# Substitutions in a nanobody against ribonuclease P protein

The target is the ribonuclease P protein component from a Rhodobiaceae bacterium.

Target sequence: MSSLIKQKNSLDKQQRIERVVKRSDFIRASKTKPIISRGIILQIFKRGNEENPRYGITVTKKIGNAIIRNRIKRRLRHAIKQLLPKYGKSGYDYILIATNEIHNLTWKDILEEIVNALEGTSE

Starting nanobody, numbered sequentially along the chain: DVQLVESGGGLVNPGGSLRLSCAASGRTFSIRTMGWFRQAPGKEREFVVAIGLFGATYDAVSLEGRFTISRDNAKNTVYLQINSLRPEDTAVYYCASARRYLRDTVPELSKWQYWGQGTLVTVSS

Predicted structure:
Amino acid sequence: MSSLIKQKNSLDKQQRIERVVKRSDFIRASKTKPIISRGIILQIFKRGNEENPRYGITVTKKIGNAIIRNRIKRRLRHAIKQLLPKYGKSGYDYILIATNEIHNLTWKDILEEIVNALEGTSE
Amino acid sequence: DVQLVESGGGLVNPGGSLRLSCAASGRTFSIRTMGWFRQAPGKEREFVVAIGLFGATYDAVSLEGRFTISRDNAKNTVYLQINSLRPEDTAVYYCASARRYLRDTVPELSKWQYWGQGTLVTVSS
């Protein structure tokens, strides 16, 4: 009964994209080899569990004032939440770091650059 | 592997318009960038336009915006709308695809993994 209930709940449960909130988790991801793309840097950390994928966003003060930084965070949040259901893996943390070139990217450019980084391979 | 098949070439009058199509088949999940090149007789193959998976587009500056690319991901097909055709647009047009999102490197032939066999566009003088 309990096992069947858990299994049913897992099958019915919609996968959630959660947010990284702990500073220590950002630091942990920062120790991985970064994937550098135009306007963004991506850090990927494998937690080694089967919990939902998580994302974090870093926009430093050198990118702009608070209004500019919040706009960039909102754009990156929408982009990564849109992309992770297809491209993200359970048990992984995905940290997006804005670089100054992000000011030159359109919305479509942001999506293209994030997917290129998430797939991580050149053919 | 990915296979690319162009269609829509033919003879057109100067000032006219033409729409080329390129259908992709095979491992289409690996395609990020699709694009068009052309090769006039006696000339090197040159970049025309490209489009990313999410619709970001890149044009050769020398073509002055007369070439418009579009993409239907559900059909794995790209289109090239050529307007205000000129005799110098006479060339074999090639569809190409790349496994990477290309931006600054779209003109580099080596960045493109798969190529169609081409479709001839002739603009009468």

All structures and binding effects here are computed, not measured.

## 1. L53Y

Is L53Y expected to enhance or reduce affinity?

It is expected to enhance it. In CDR2, leucine and tyrosine both make a backbone hydrogen bond to target E112, so the local contacts do not explain the gain. Farther away, binder R103 begins to rest against target E113. This candidate becomes the template, the best design so far and the basis for further substitutions.

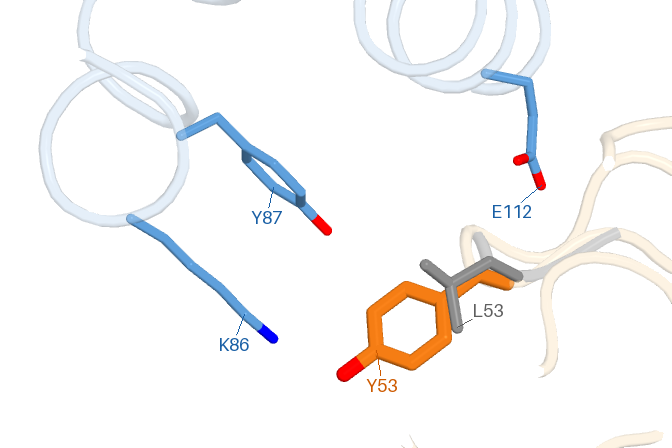
L53Y near target K86, Y87 and E112, with the old side chain gray, the new one orange and target residues blue. Only one of the repeated predictions is pictured each time, with dashes for its possible hydrogen bonds; some don't hold up in repeat predictions, and the text doesn't count them.

## 2. R103G

In short, what is the expected effect of R103G on binding?

Little or none is expected. In CDR3, R103 lies against target R38 and E113 and forms a salt bridge with the latter, while glycine keeps no lasting contact. Losing that attraction may be offset by removing a positive charge near R38. The template stays.

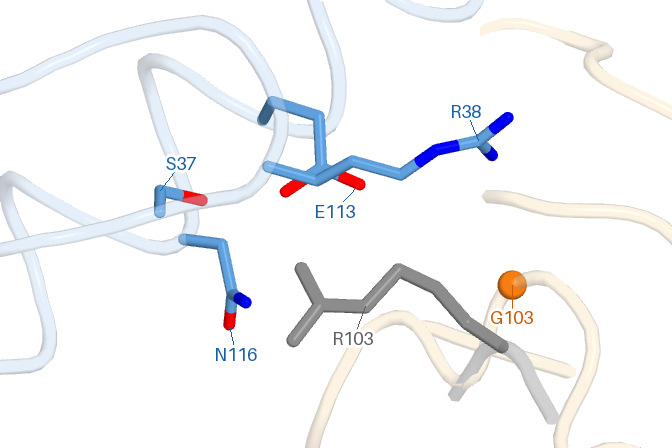
R103G beside target S37, R38, E113 and N116.

## 3. D104E

Would D104E make the binder better?

Probably, yes, according to the prediction. Neither acid at this CDR3 position holds a contact with the target, and binder R103 loses its packing and salt bridge with target E113. The contacts leave the improvement unexplained. D104E joins the template.

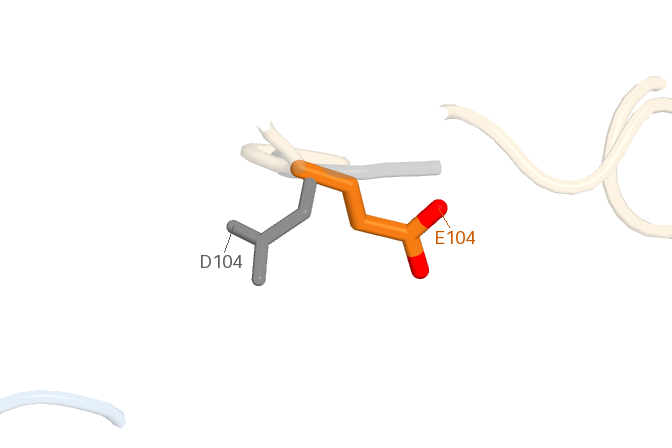
D104E, with no target residue near enough to draw.

## 4. A56L

Is predicted binding up, down or flat after A56L?

Down, sharply. A56 in CDR2 nestles against target K108, D109 and E112, and the leucine candidate cannot be docked with confidence. The space against this helix probably fits a methyl group but not a larger, branched side chain. The template keeps alanine.

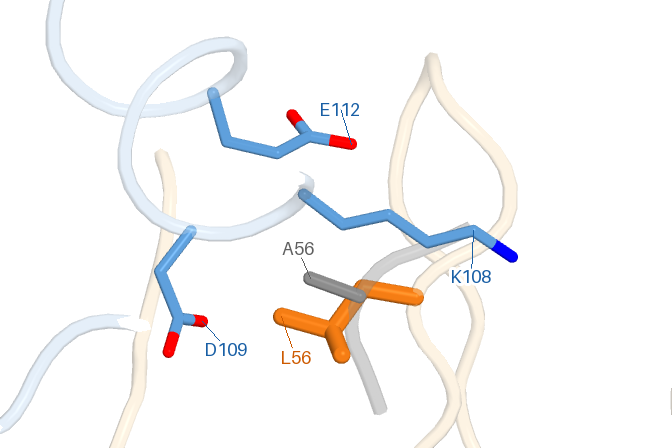
A56L beside target K108, D109 and E112.

## 5. R103G with E104 present

Is R103G now expected to enhance or reduce affinity?

It is expected to reduce it greatly. In this template, R103 leans on target R38 despite their shared charge, whereas glycine only grazes it. Binder R100 also loses a hydrogen bond to target N116. Glycine may loosen CDR3 here, but its neutral showing in candidate 2 indicates that the effect depends on the surrounding sequence. The template is unchanged.

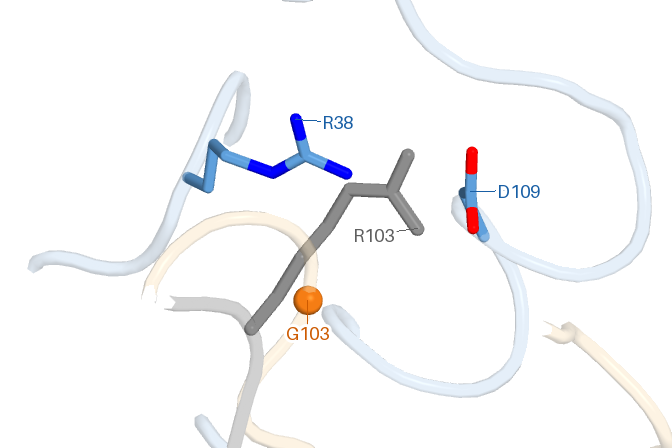
R103G beside target R38 and D109.

## 6. R99D

What effect is R99D expected to have on binding?

It is expected to diminish binding severely. R99 in CDR3 has no persistent target contact, yet with aspartate the model finds no reliable binding arrangement. The charge reversal might disturb the loop or repel this acidic stretch of the target, though no lost contact of R99 accounts for it. The template retains R99.

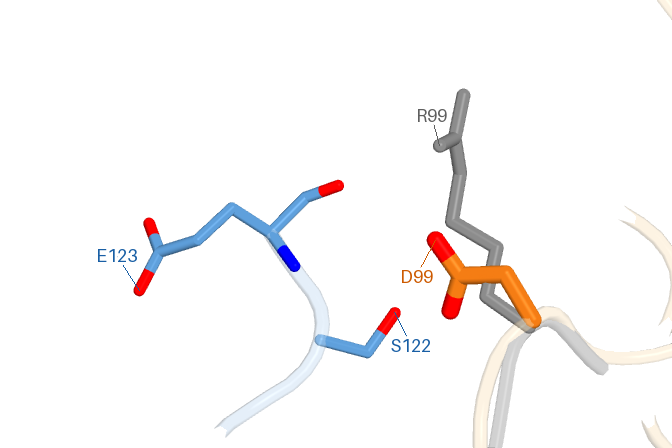
R99D laid onto the template's pose, near target S122 and E123.

## 7. F29S, Y58K and R103G

Would F29S, Y58K and R103G together make the binder better?

Probably, yes: predicted binding improves. Position 29 in CDR1 has no stable target contact before or after. In CDR2, Y58 likewise has none, but K58 forms a salt bridge with target D109, although it also sits near the positive target R38. In CDR3, G103 gives up the contact with R38, and binder E104 now pairs with that arginine.

Removing R103 may free R38 for an oppositely charged partner. Candidate 5 also has G103 and E104 and fares badly, so the other substitutions seem to matter, but no single one can take the credit. All three enter the template.

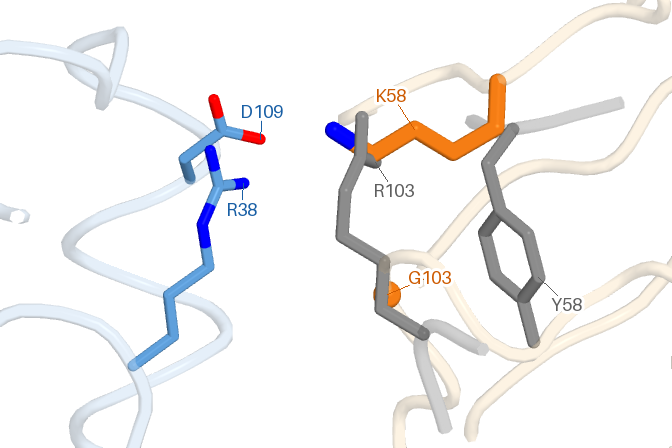
R103G and Y58K beside target R38 and D109.

## 8. R32Y

Up, down or flat: where does predicted binding go after R32Y?

Far down. R32 in CDR1 lies along target E119 and forms a salt bridge with it. Tyrosine instead touches target E112 and V115 and hydrogen-bonds to E112. Binder K58 loses its salt bridge and Y101 its hydrogen bond with target D109, while binder R100 loses a hydrogen bond to target N116. The arginine's charge pair may help align the wider interface. R32 stays.

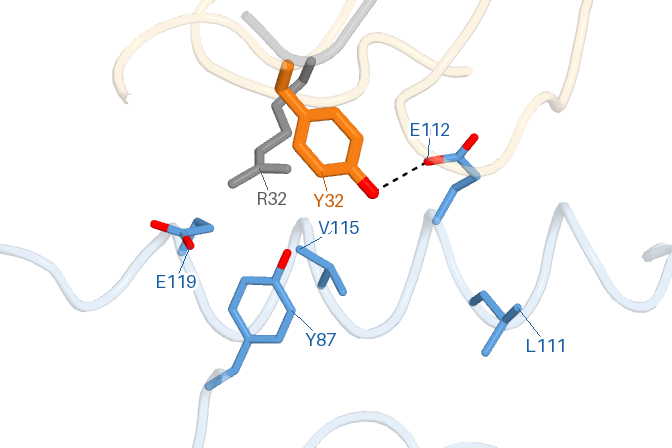
R32Y among target Y87, L111, E112, V115 and E119.

## 9. Y101K

Is Y101K expected to raise or lower affinity?

It is expected to lower it greatly. Y101 in CDR3 spreads across target E112, E113 and N116 and hydrogen-bonds to target D109. With lysine, the binder's placement becomes uncertain. A positive charge might seem suited to these acids, but it apparently cannot replace the broad ring and its hydroxyl. The template keeps tyrosine.

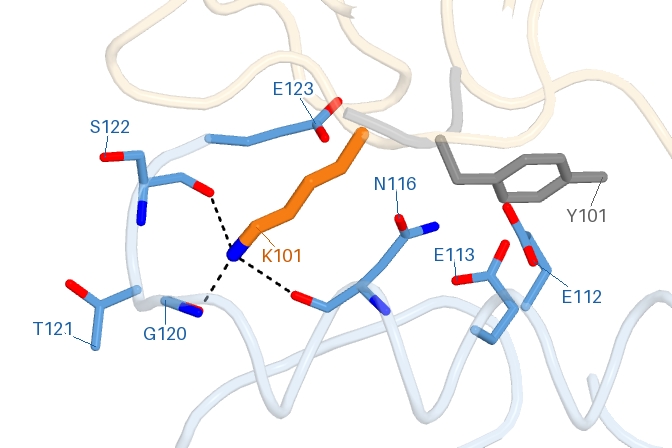
Y101K with nearby target residues, including E112, E113 and N116.

## 10. G52S, R100L and Y101W

Briefly, how are G52S, R100L and Y101W together expected to affect binding?

They are expected to weaken it substantially. G52 in CDR2 only brushes target E112, whereas serine presses against it and adds a hydrogen bond. In CDR3, L100 still touches target N116 but lacks arginine's hydrogen bonds to it. W101 keeps contact with E112 and makes a backbone hydrogen bond to N116, but gives up tyrosine's bond to target D109 and its packing against E113 and N116.

Binder R32 also switches its salt bridge from target E119 to E112, binder F54 leaves target V115, and binder G55 loses its backbone bond to E112. The new contacts apparently fail to repay these losses, and the blame cannot be assigned to one substitution. None is kept.

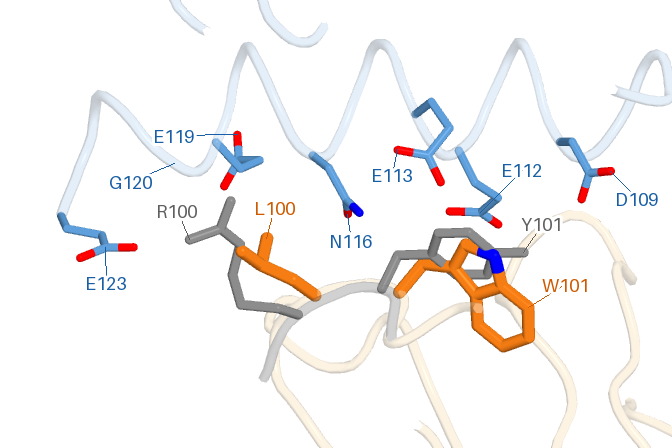
Y101W and R100L with target residues including D109, E112, E113 and N116.

## 11. F54K

Would F54K improve the binder?

Probably not; it looks far worse in the prediction. F54 in CDR2 sits against target L83, L111, E112 and V115, with a backbone hydrogen bond to E112. The lysine candidate yields no trustworthy complex, plausibly because this largely hydrophobic patch suits an aromatic ring and makes a charge costly to bury. F54 remains.

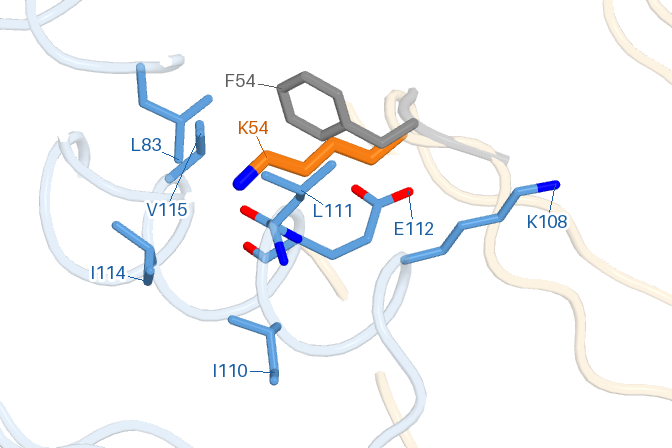
F54K laid onto the template's pose, with target residues including L83, L111, E112 and V115.

## 12. R100T

Does R100T send predicted binding up or down, or leave it flat?

Down, by a wide margin. R100 in CDR3 hydrogen-bonds to target N116, including its backbone, and the threonine candidate has no dependable docking position. Threonine can donate a hydrogen bond but probably lacks the reach. Leucine's loss of these bonds in candidate 10 fits a need for a long donor. R100 is retained.

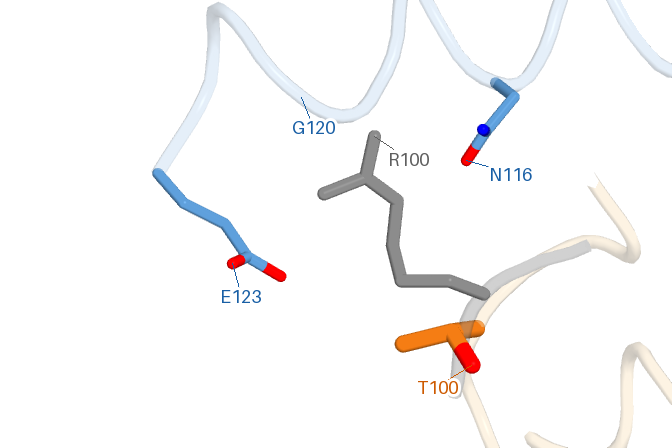
R100T beside target N116, G120 and E123.

## 13. F54L, K58M and Y101R

Are F54L, K58M and Y101R together expected to enhance or reduce affinity?

A large reduction is expected, and the complex cannot be modelled with confidence. Leucine offers less surface to the hydrophobic patch around target L111, methionine cannot form the salt bridge with target D109, and arginine replaces the ring lying across target E112, E113 and N116. Any of these could contribute. The template stands.

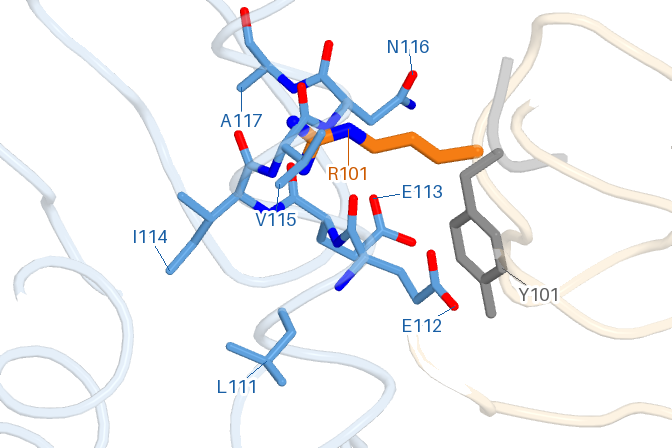
Y101R laid onto the template's pose, with target residues including E112, E113 and N116.

## 14. Y53Q

What is the expected effect of Y53Q on binding?

Essentially none is expected. Glutamine preserves this CDR2 position's backbone hydrogen bond to target E112. That suggests the aromatic ring is dispensable, although tyrosine does outperform leucine in candidate 1. With no clear gain, the template keeps Y53.

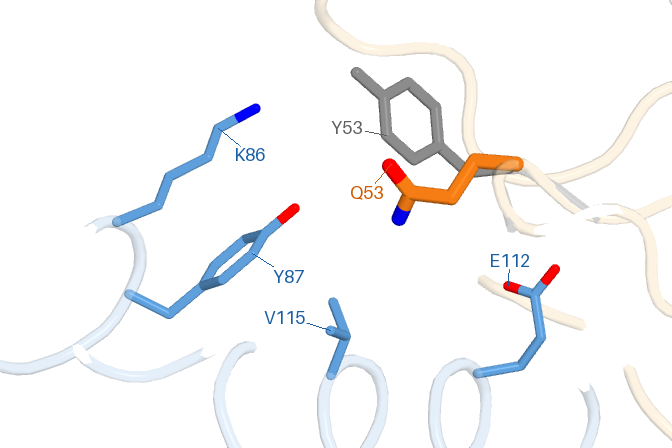
Y53Q near target K86, Y87, E112 and V115.

## 15. Y53R

Would Y53R make the binder better?

Probably not; predicted binding looks worse. Arginine keeps the backbone bond to target E112 and adds a salt bridge to target E119, but binder Y101 no longer rests on target N116. The new arginine may compete with binder R32 for E119 or shift the binder on the helix. Y53 stays.

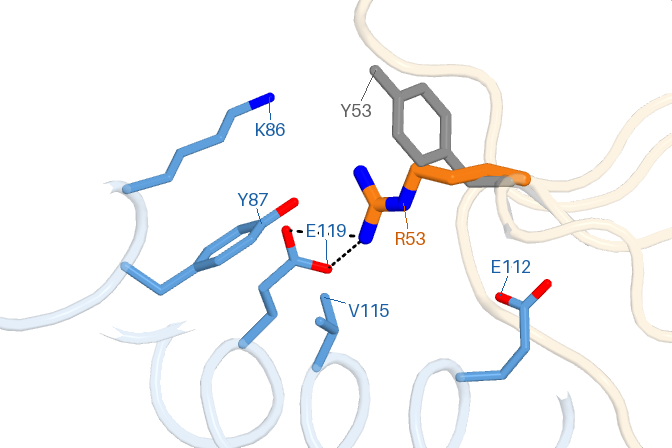
Y53R near target K86, Y87, E112, V115 and E119.

## What the target wants from a binder

Candidate 7 is the best overall. It carries F29S, L53Y, Y58K, R103G and D104E, has a confidently modelled interface, and is predicted to bind far better than the starting nanobody.

Final sequence: DVQLVESGGGLVNPGGSLRLSCAASGRTSSIRTMGWFRQAPGKEREFVVAIGYFGATKDAVSLEGRFTISRDNAKNTVYLQINSLRPEDTAVYYCASARRYLGETVPELSKWQYWGQGTLVTVSS

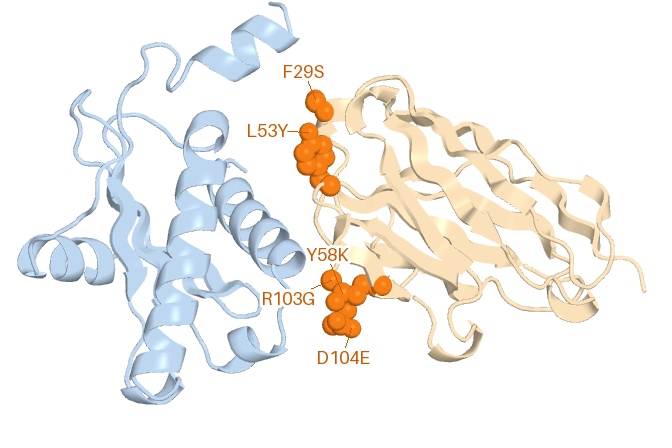
The final complex, with the target pale blue, the binder pale orange and side chains that differ from the start as orange spheres.

The predictions favor a binder that grips the target helix running from K108 to E119. In CDR2, that means aromatic F54 on the patch formed by target L83, L111 and V115, a small residue at 56, and backbone hydrogen bonds from positions 53 to 56 to target E112. Tyrosine and glutamine serve about equally at 53. In CDR3, they favor the long donor R100 at target N116 and the ring of Y101 across the helix.

Around this core, they favor charge pairs from binder R32 to target E119, binder K58 to target D109, and binder E104 to target R38, although the last two pairs appear only together. They disfavor bulk at binder position 56, lysine in place of either core ring, and the tested replacements of R32, R99 and R100. Glycine at 103 is safe only in some sequence contexts, and an added salt bridge, as with R53, may not be worth disturbing an existing contact.